# Minibinder design against a PadR family transcriptional regulator

The target is a PadR family transcriptional regulator from Desulfurococcus.

Target sequence: MQLDEHEVARTRLLTAPSRMLVLMHLGARRKVDFIRAGLGAGTIYYNLILLEKAGLVRKSGNEYRLTSKGRKLAEALYGFLLKAKEILGDTTLQE

Starting binder sequence: MSEAERVRRIREAVAEFFRRLMSDEELTDAKIDRIISGVHPADKEALRQAFQKAHREFTEILYGS

Folding the sequences together gives this model.
Amino acid sequence: MQLDEHEVARTRLLTAPSRMLVLMHLGARRKVDFIRAGLGAGTIYYNLILLEKAGLVRKSGNEYRLTSKGRKLAEALYGFLLKAKEILGDTTLQE
Amino acid sequence: MSEAERVRRIREAVAEFFRRLMSDEELTDAKIDRIISGVHPADKEALRQAFQKAHREFTEILYGS
């Protein structure tokens, strides 16, 4: 059972900051990675600031990385999405 | 109840749960029961268990317990 980046970016089960944490678990590190997954630039900008202030993400040059706490939270969120997909019995989370 | 409505109610419950969790609100079992109160009866127990598990995991991560 897996989720791709587009599925995560569009899921209605999570809010934008949580979607971004999961996308970073899947490899997103730069703003362009979030845009490619389908998030809006304004959403990305605002939530990266929030996630950094929360201690879940840190900026290093042009890249954003999960902190130790952020990585654990992103992994838990990803696991929750997989479980939700099983509960819903559908191959898509977007609808 | 339609399938679309069941999904909508689950989505709203999940969004509310994580909103409260991210705001440092204490999430007791009673609060979790309130969050899922509008969810279709067939979905409540699975969602309650998922929220309780996520709450334990996230509390451990966020507060180091």

All structures and binding outcomes here are computed predictions, not measurements.

## Helices 1 and 3 around target F80

Given A50L, the model expects greatly improved binding over the starting design. In binder helix 3, A50 reaches only target F80, whereas leucine also meets target K83, A84 and I87. The longer nonpolar side chain probably fills space that alanine leaves empty along the target helix. A50L is carried forward.

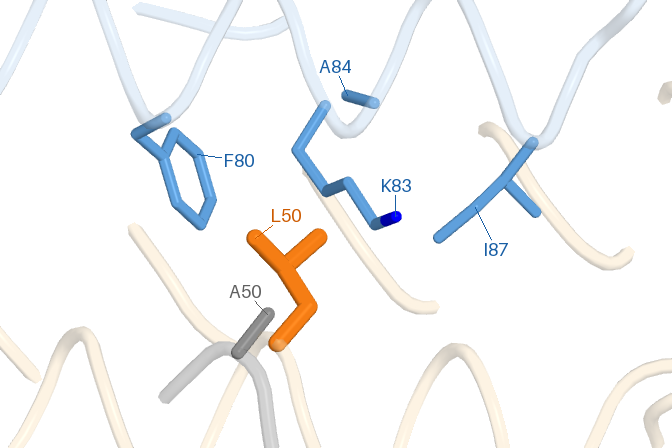
A50L, with the old side chain in gray, the new one in orange, and target F80, K83, A84 and I87 in blue. Throughout, dashed lines are the polar contacts of just the one model drawn; the text counts only contacts that most of the models share.

The I10W+A54V mutant loses much of its predicted affinity relative to the best design so far. Beforehand, I10 in binder helix 1 rests against target I87 and L88, and A54 in helix 3 against target F80. The mutant cannot be placed reliably on the target, so contacts cannot show which mutation is responsible. Neither is kept.

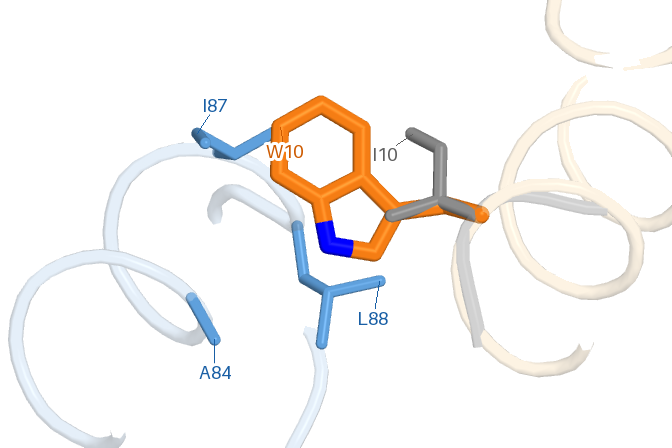
I10W laid onto the earlier design's pose, beside target A84, I87 and L88.

With F58A, predicted binding deteriorates sharply. The ring of F58, in binder helix 3, lies across target L73, A76, L77 and F80, while alanine makes no lasting contact. This hydrophobic patch appears to need a large side chain to cover it, and F58 stays.

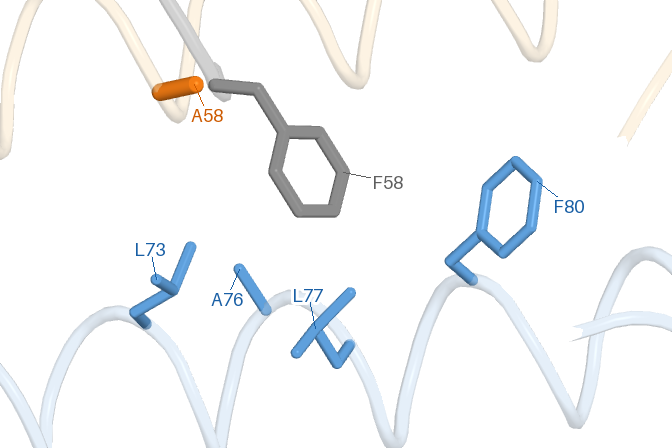
F58A beside target L73, A76, L77 and F80.

Modelled engagement of the target by the F18W+A54M mutant strengthens. In binder helix 1, F18 touches target L14, S18 and L77; tryptophan gives up S18, adds T15 and F80, and hydrogen-bonds to the target L13 backbone. In helix 3, methionine extends position 54 from target F80 to A76 and L77, which binder F58 no longer touches. Either mutation could help by burying more nonpolar surface. Both join A50L in the best design so far.

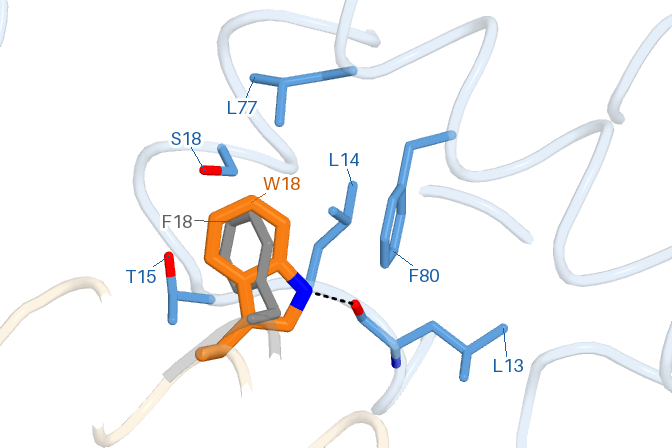
F18W among target L13, L14, T15, S18, L77 and F80.

## The ends of the interface, near target L73 and L88

The I61Y change greatly decreases the binder's predicted affinity. Near the end of binder helix 3, I61 nestles against target K69, K72 and L73, but tyrosine retains only K69. The binder also shifts, parting its I10 from target L88 and its V14 from target L13. The ring may fit poorly where a compact, branched side chain sits well. I61 is retained.

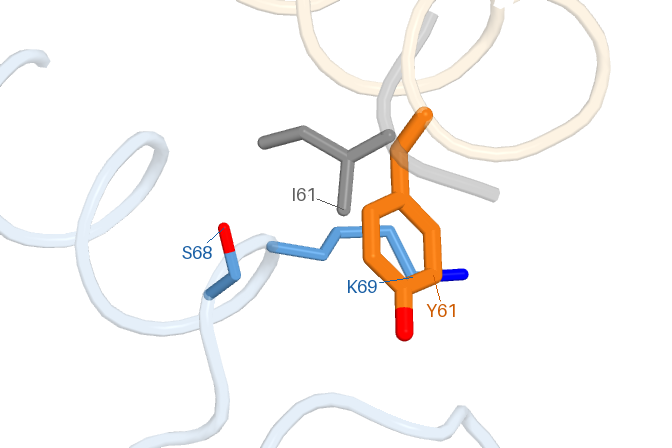
I61Y near target S68 and K69, with the old binder laid onto the new pose.

I10L+R11D is predicted to be highly detrimental to binding. Both sites lie in binder helix 1, where I10 contacts target L88 and R11 grazes target L13, L88, T91, T92 and E95. Aspartate might be repelled by the target's acidic tail, but the mutant yields no trustworthy pose in which to check this or the effect of leucine. The pair is dropped.

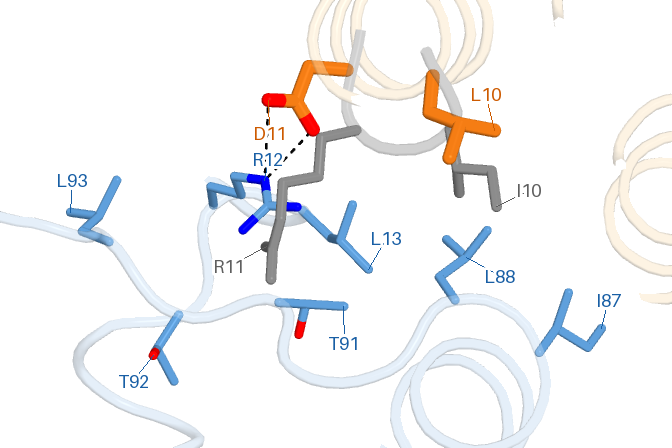
I10L+R11D with target R12, L13, I87, L88, T91, T92 and L93.

## The hydrophobic core and its borders

Given W18Y+L47F, the model expects greatly diminished binding. Tyrosine at binder position 18 keeps target T15 and hydrogen-bonds to S18, but loses the L13 backbone bond and the contacts with L14, L77 and F80. In binder helix 3, phenylalanine at 47 firms up a marginal contact with target I87. Lost hydrophobic burial at 18 is a plausible cost, though the effects are not separated. Neither mutation is kept.

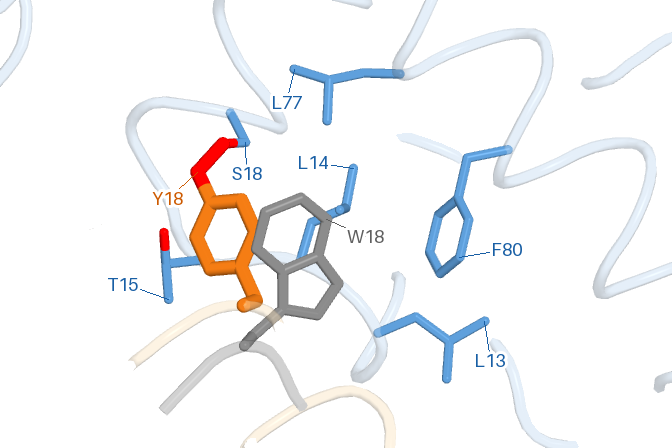
W18Y among target L13, L14, T15, S18, L77 and F80.

The F51A+I61V mutant loses predicted affinity. In binder helix 3, F51 leans on target F80, and I61 on target K69, K72 and L73. Neither smaller replacement holds a steady contact, and the binder sits differently, which suggests that at least one of the larger side chains helps to position it. Both originals stay.

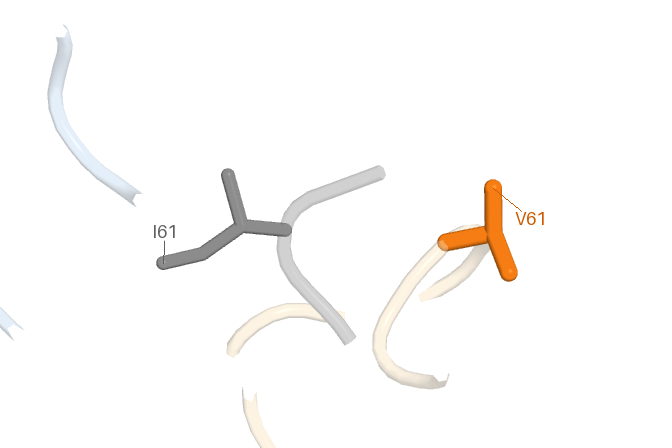
I61V with the old binder laid onto the new pose and no target residue near enough to draw.

For V14L+E57V, computed binding falls far below that of the best design so far. Leucine at 14, in binder helix 1, keeps target L13 and F80 and adds A84, while valine at 57, in helix 3, nearly loses target A76. Binder L50 parts from target A84, binder F51 parts from target F80, and the W18 hydrogen bond disappears. Leucine may be crowding its neighbours, although E57V could also contribute. The pair is set aside.

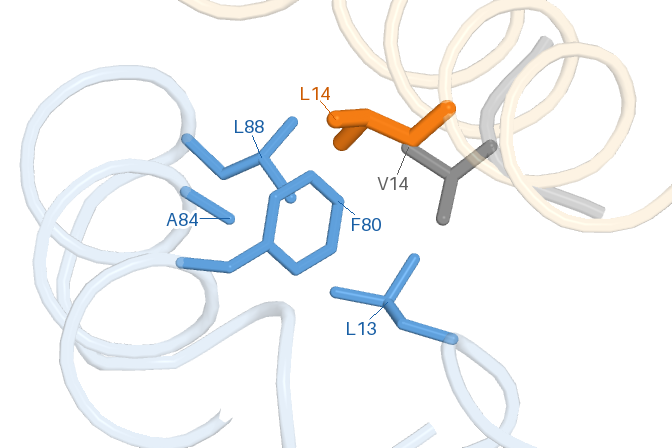
V14L beside target L13, F80, A84 and L88.

Predicted engagement by the V7Y+I61F mutant weakens greatly. These mutations put rings at opposite ends of the interface, where binder V7 in helix 1 meets target L88 and binder I61 meets target K69, K72 and L73. No dependable pose emerges. A poorly fitting ring at 61 would agree with I61Y, but V7Y may share the blame, and neither is kept.

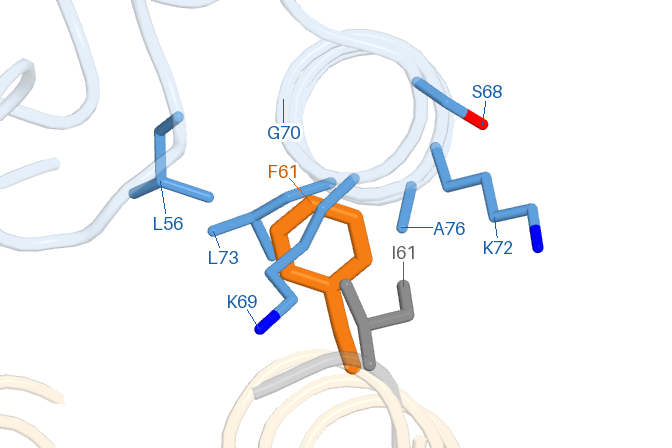
I61F laid onto the earlier design's pose, with target residues including K69, K72 and L73.

The L47A change sharply decreases predicted affinity. In binder helix 3, L47 only brushes target I87, so the direct loss on shortening it is small. However, binder F17 and W18 both lose target F80, and W18 loses its hydrogen bond. Leucine may therefore support the arrangement of the binder's helices, and it is retained.

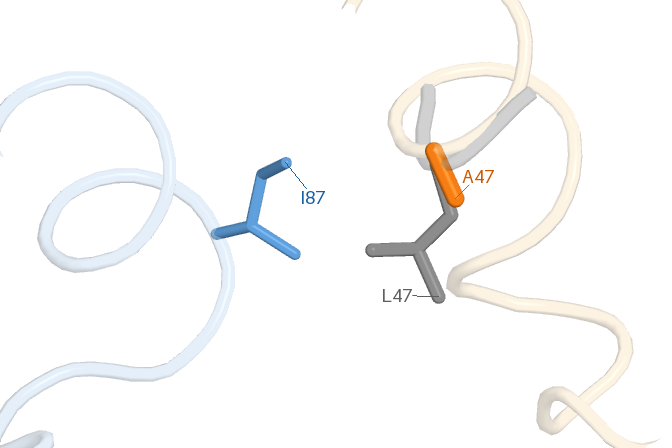
L47A beside target I87.

E3N+F17S is predicted to be very harmful to binding. In binder helix 1, E3 skims target L88 and F17 presses against target F80, and neither replacement keeps a stable contact. Binder F51 also loses F80, and the W18 hydrogen bond goes. Removing a ring from the hydrophobic cluster seems the likelier cause, though it is not tested alone. Both mutations are dropped.

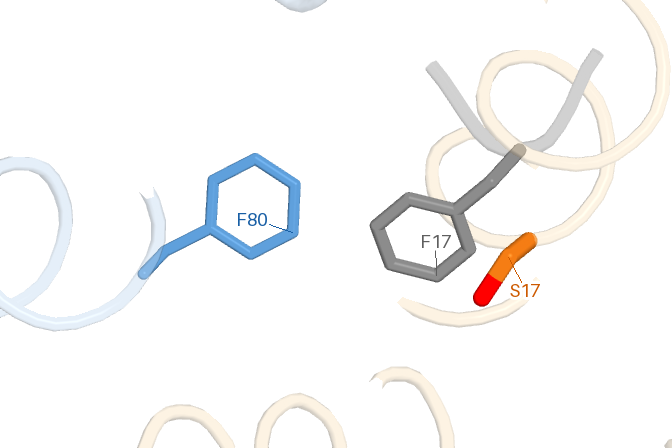
F17S beside target F80.

## The flanks, at the target's tail and target K69

Given R11Q+I61L, the model expects much weaker binding. Glutamine removes the charge of binder R11 near the target's tail, and leucine moves the branch point of the side chain facing target K69, K72 and L73. With no reliable pose, the contacts offer no explanation, although sensitivity to shape at 61 would fit the earlier mutants. Neither is carried forward.

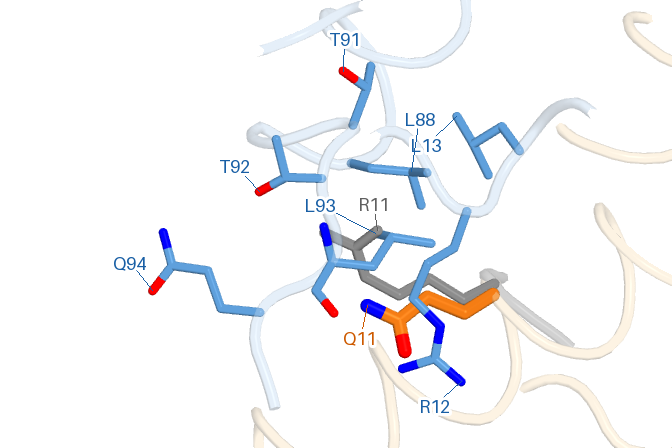
R11Q with target R12, L13, L88 and T91 through Q94.

The I10F+L62I mutant keeps about the same predicted affinity. Phenylalanine at binder position 10 reaches beyond target L88 to L13, A84 and I87. At the end of binder helix 3, isoleucine loosens the contacts that L62 makes with target L56 and L73. A gain and a loss may cancel, or both may matter little. The best design so far is unchanged.

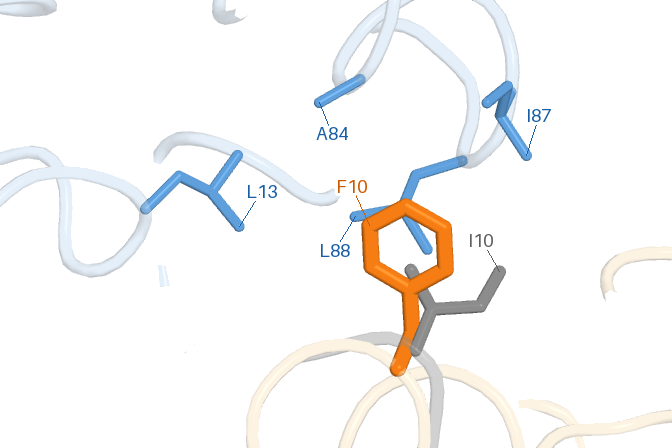
I10F beside target L13, A84, I87 and L88.

## Side chains facing target A76, F80 and I87

With V14A+E57L, predicted binding deteriorates severely. Alanine trims the binder side chain that spans target L13 and F80, and leucine replaces the glutamate beside target A76. The model cannot place this mutant with confidence, so the cause is unresolved. As with V14L+E57V, either position could be the sensitive one, and V14 and E57 both stay.

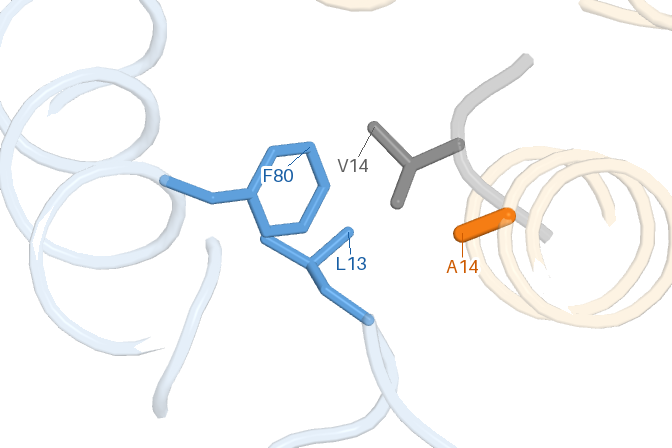
V14A beside target L13 and F80.

Modelled engagement by the L47F+F51G mutant drops steeply. Phenylalanine at binder position 47 reaches target I87 and L88, but glycine at 51 gives up target F80, as does binder F17. The new ring evidently does not make up for the changes around F80, and glycine may also destabilize helix 3. The pair is not kept.

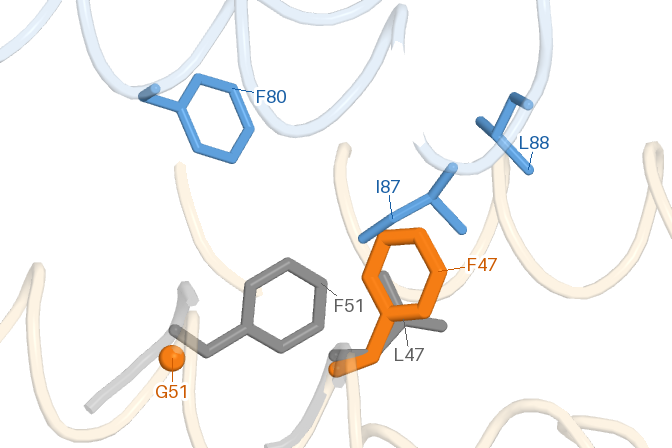
L47F+F51G with target F80, I87 and L88.

## Helix 1 and the target's loops

The V7K+W18M change increases the binder's predicted affinity. Like valine, lysine at 7 touches target L88, but it also hydrogen-bonds to that residue's backbone and forms a salt bridge with target D90, which binder R11 now pairs with too. Methionine at 18 keeps target L14, L77 and F80 while losing T15 and the L13 backbone bond, so that bond appears dispensable. Charge pairing and a flexible hydrophobic fit may both contribute. Both mutations enter the best design so far.

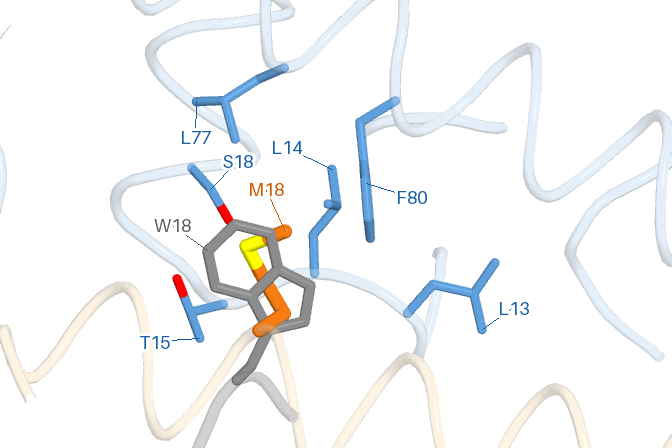
W18M among target L13, L14, T15, S18, L77 and F80.

M22T+M54E is predicted to be detrimental to binding. In binder helix 1, M22 covers target T15, P17 and S18, whereas threonine hardly reaches S18. Glutamate at 54 keeps target A76 and F80 but loses L77. Shorter reach at 22 and a charge against a nonpolar surface are both plausible costs, and the methionines stay.

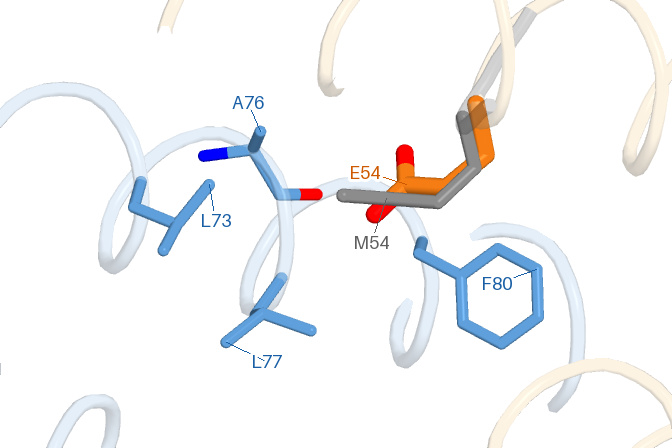
M54E beside target L73, A76, L77 and F80.

Given R11V, the model expects essentially unaltered binding. Binder R11 lies against target L13 and L88, forms salt bridges with D90 and E95, and hydrogen-bonds to the E95 backbone. Valine touches target R12, L13 and L88 without those polar links, and the bridge from binder K7 to target D90 also goes. Such bridges, probably exposed to water, may add little net stability. R11 is retained.

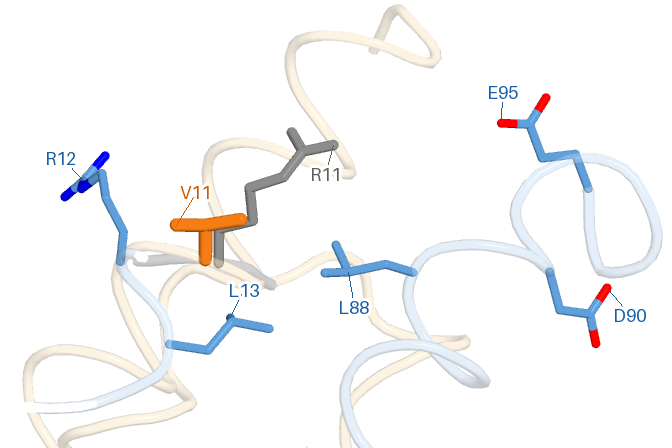
R11V with target R12, L13, L88, D90 and E95.

## The whole interface

The best design overall is V7K+F18M+A50L+A54M relative to the start. It is predicted to bind far better than the starting design, and its interface is modelled with confidence.

Final binder sequence: MSEAERKRRIREAVAEFMRRLMSDEELTDAKIDRIISGVHPADKEALRQLFQKMHREFTEILYGS

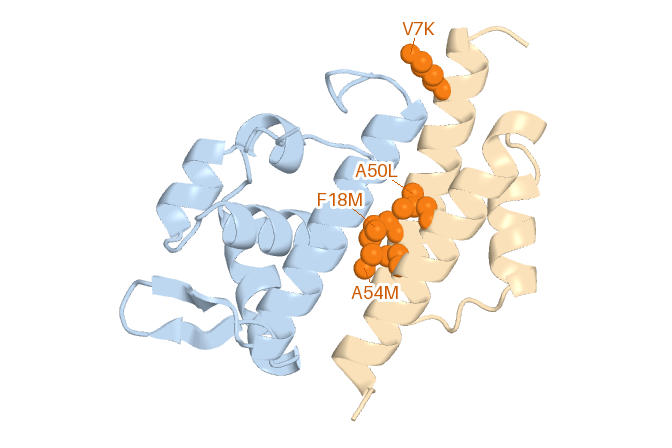
The final complex, with the target in pale blue, the binder in pale orange, and side chains that differ from the start as orange spheres.

The predictions favor a continuous hydrophobic face around target F80, built from binder V14, F17, M18, L50, F51 and M54. Single mutations give the firmest guidance: leucine over alanine at 50 and at the supporting position 47, phenylalanine over alanine at 58, and isoleucine over tyrosine at 61, facing target K69, K72 and L73.

Paired mutations suggest, less firmly, long nonpolar side chains at binder positions 18 and 54 that reach target L77, along with rings at 17 and 51, valine at 14, methionine at 22 and glutamate at 57. Lysine at 7 suits the region around target L88 and D90, although its salt bridge seems optional. Binder position 11 accepts arginine or valine, and position 10 accepts phenylalanine, at least alongside L62I.

The predictions disfavor shrinking the core side chains, putting polar or charged groups against target L77 and F80, and replacing binder I61. They favor added bulk where it fills open space and leaves the cluster around target F80 intact.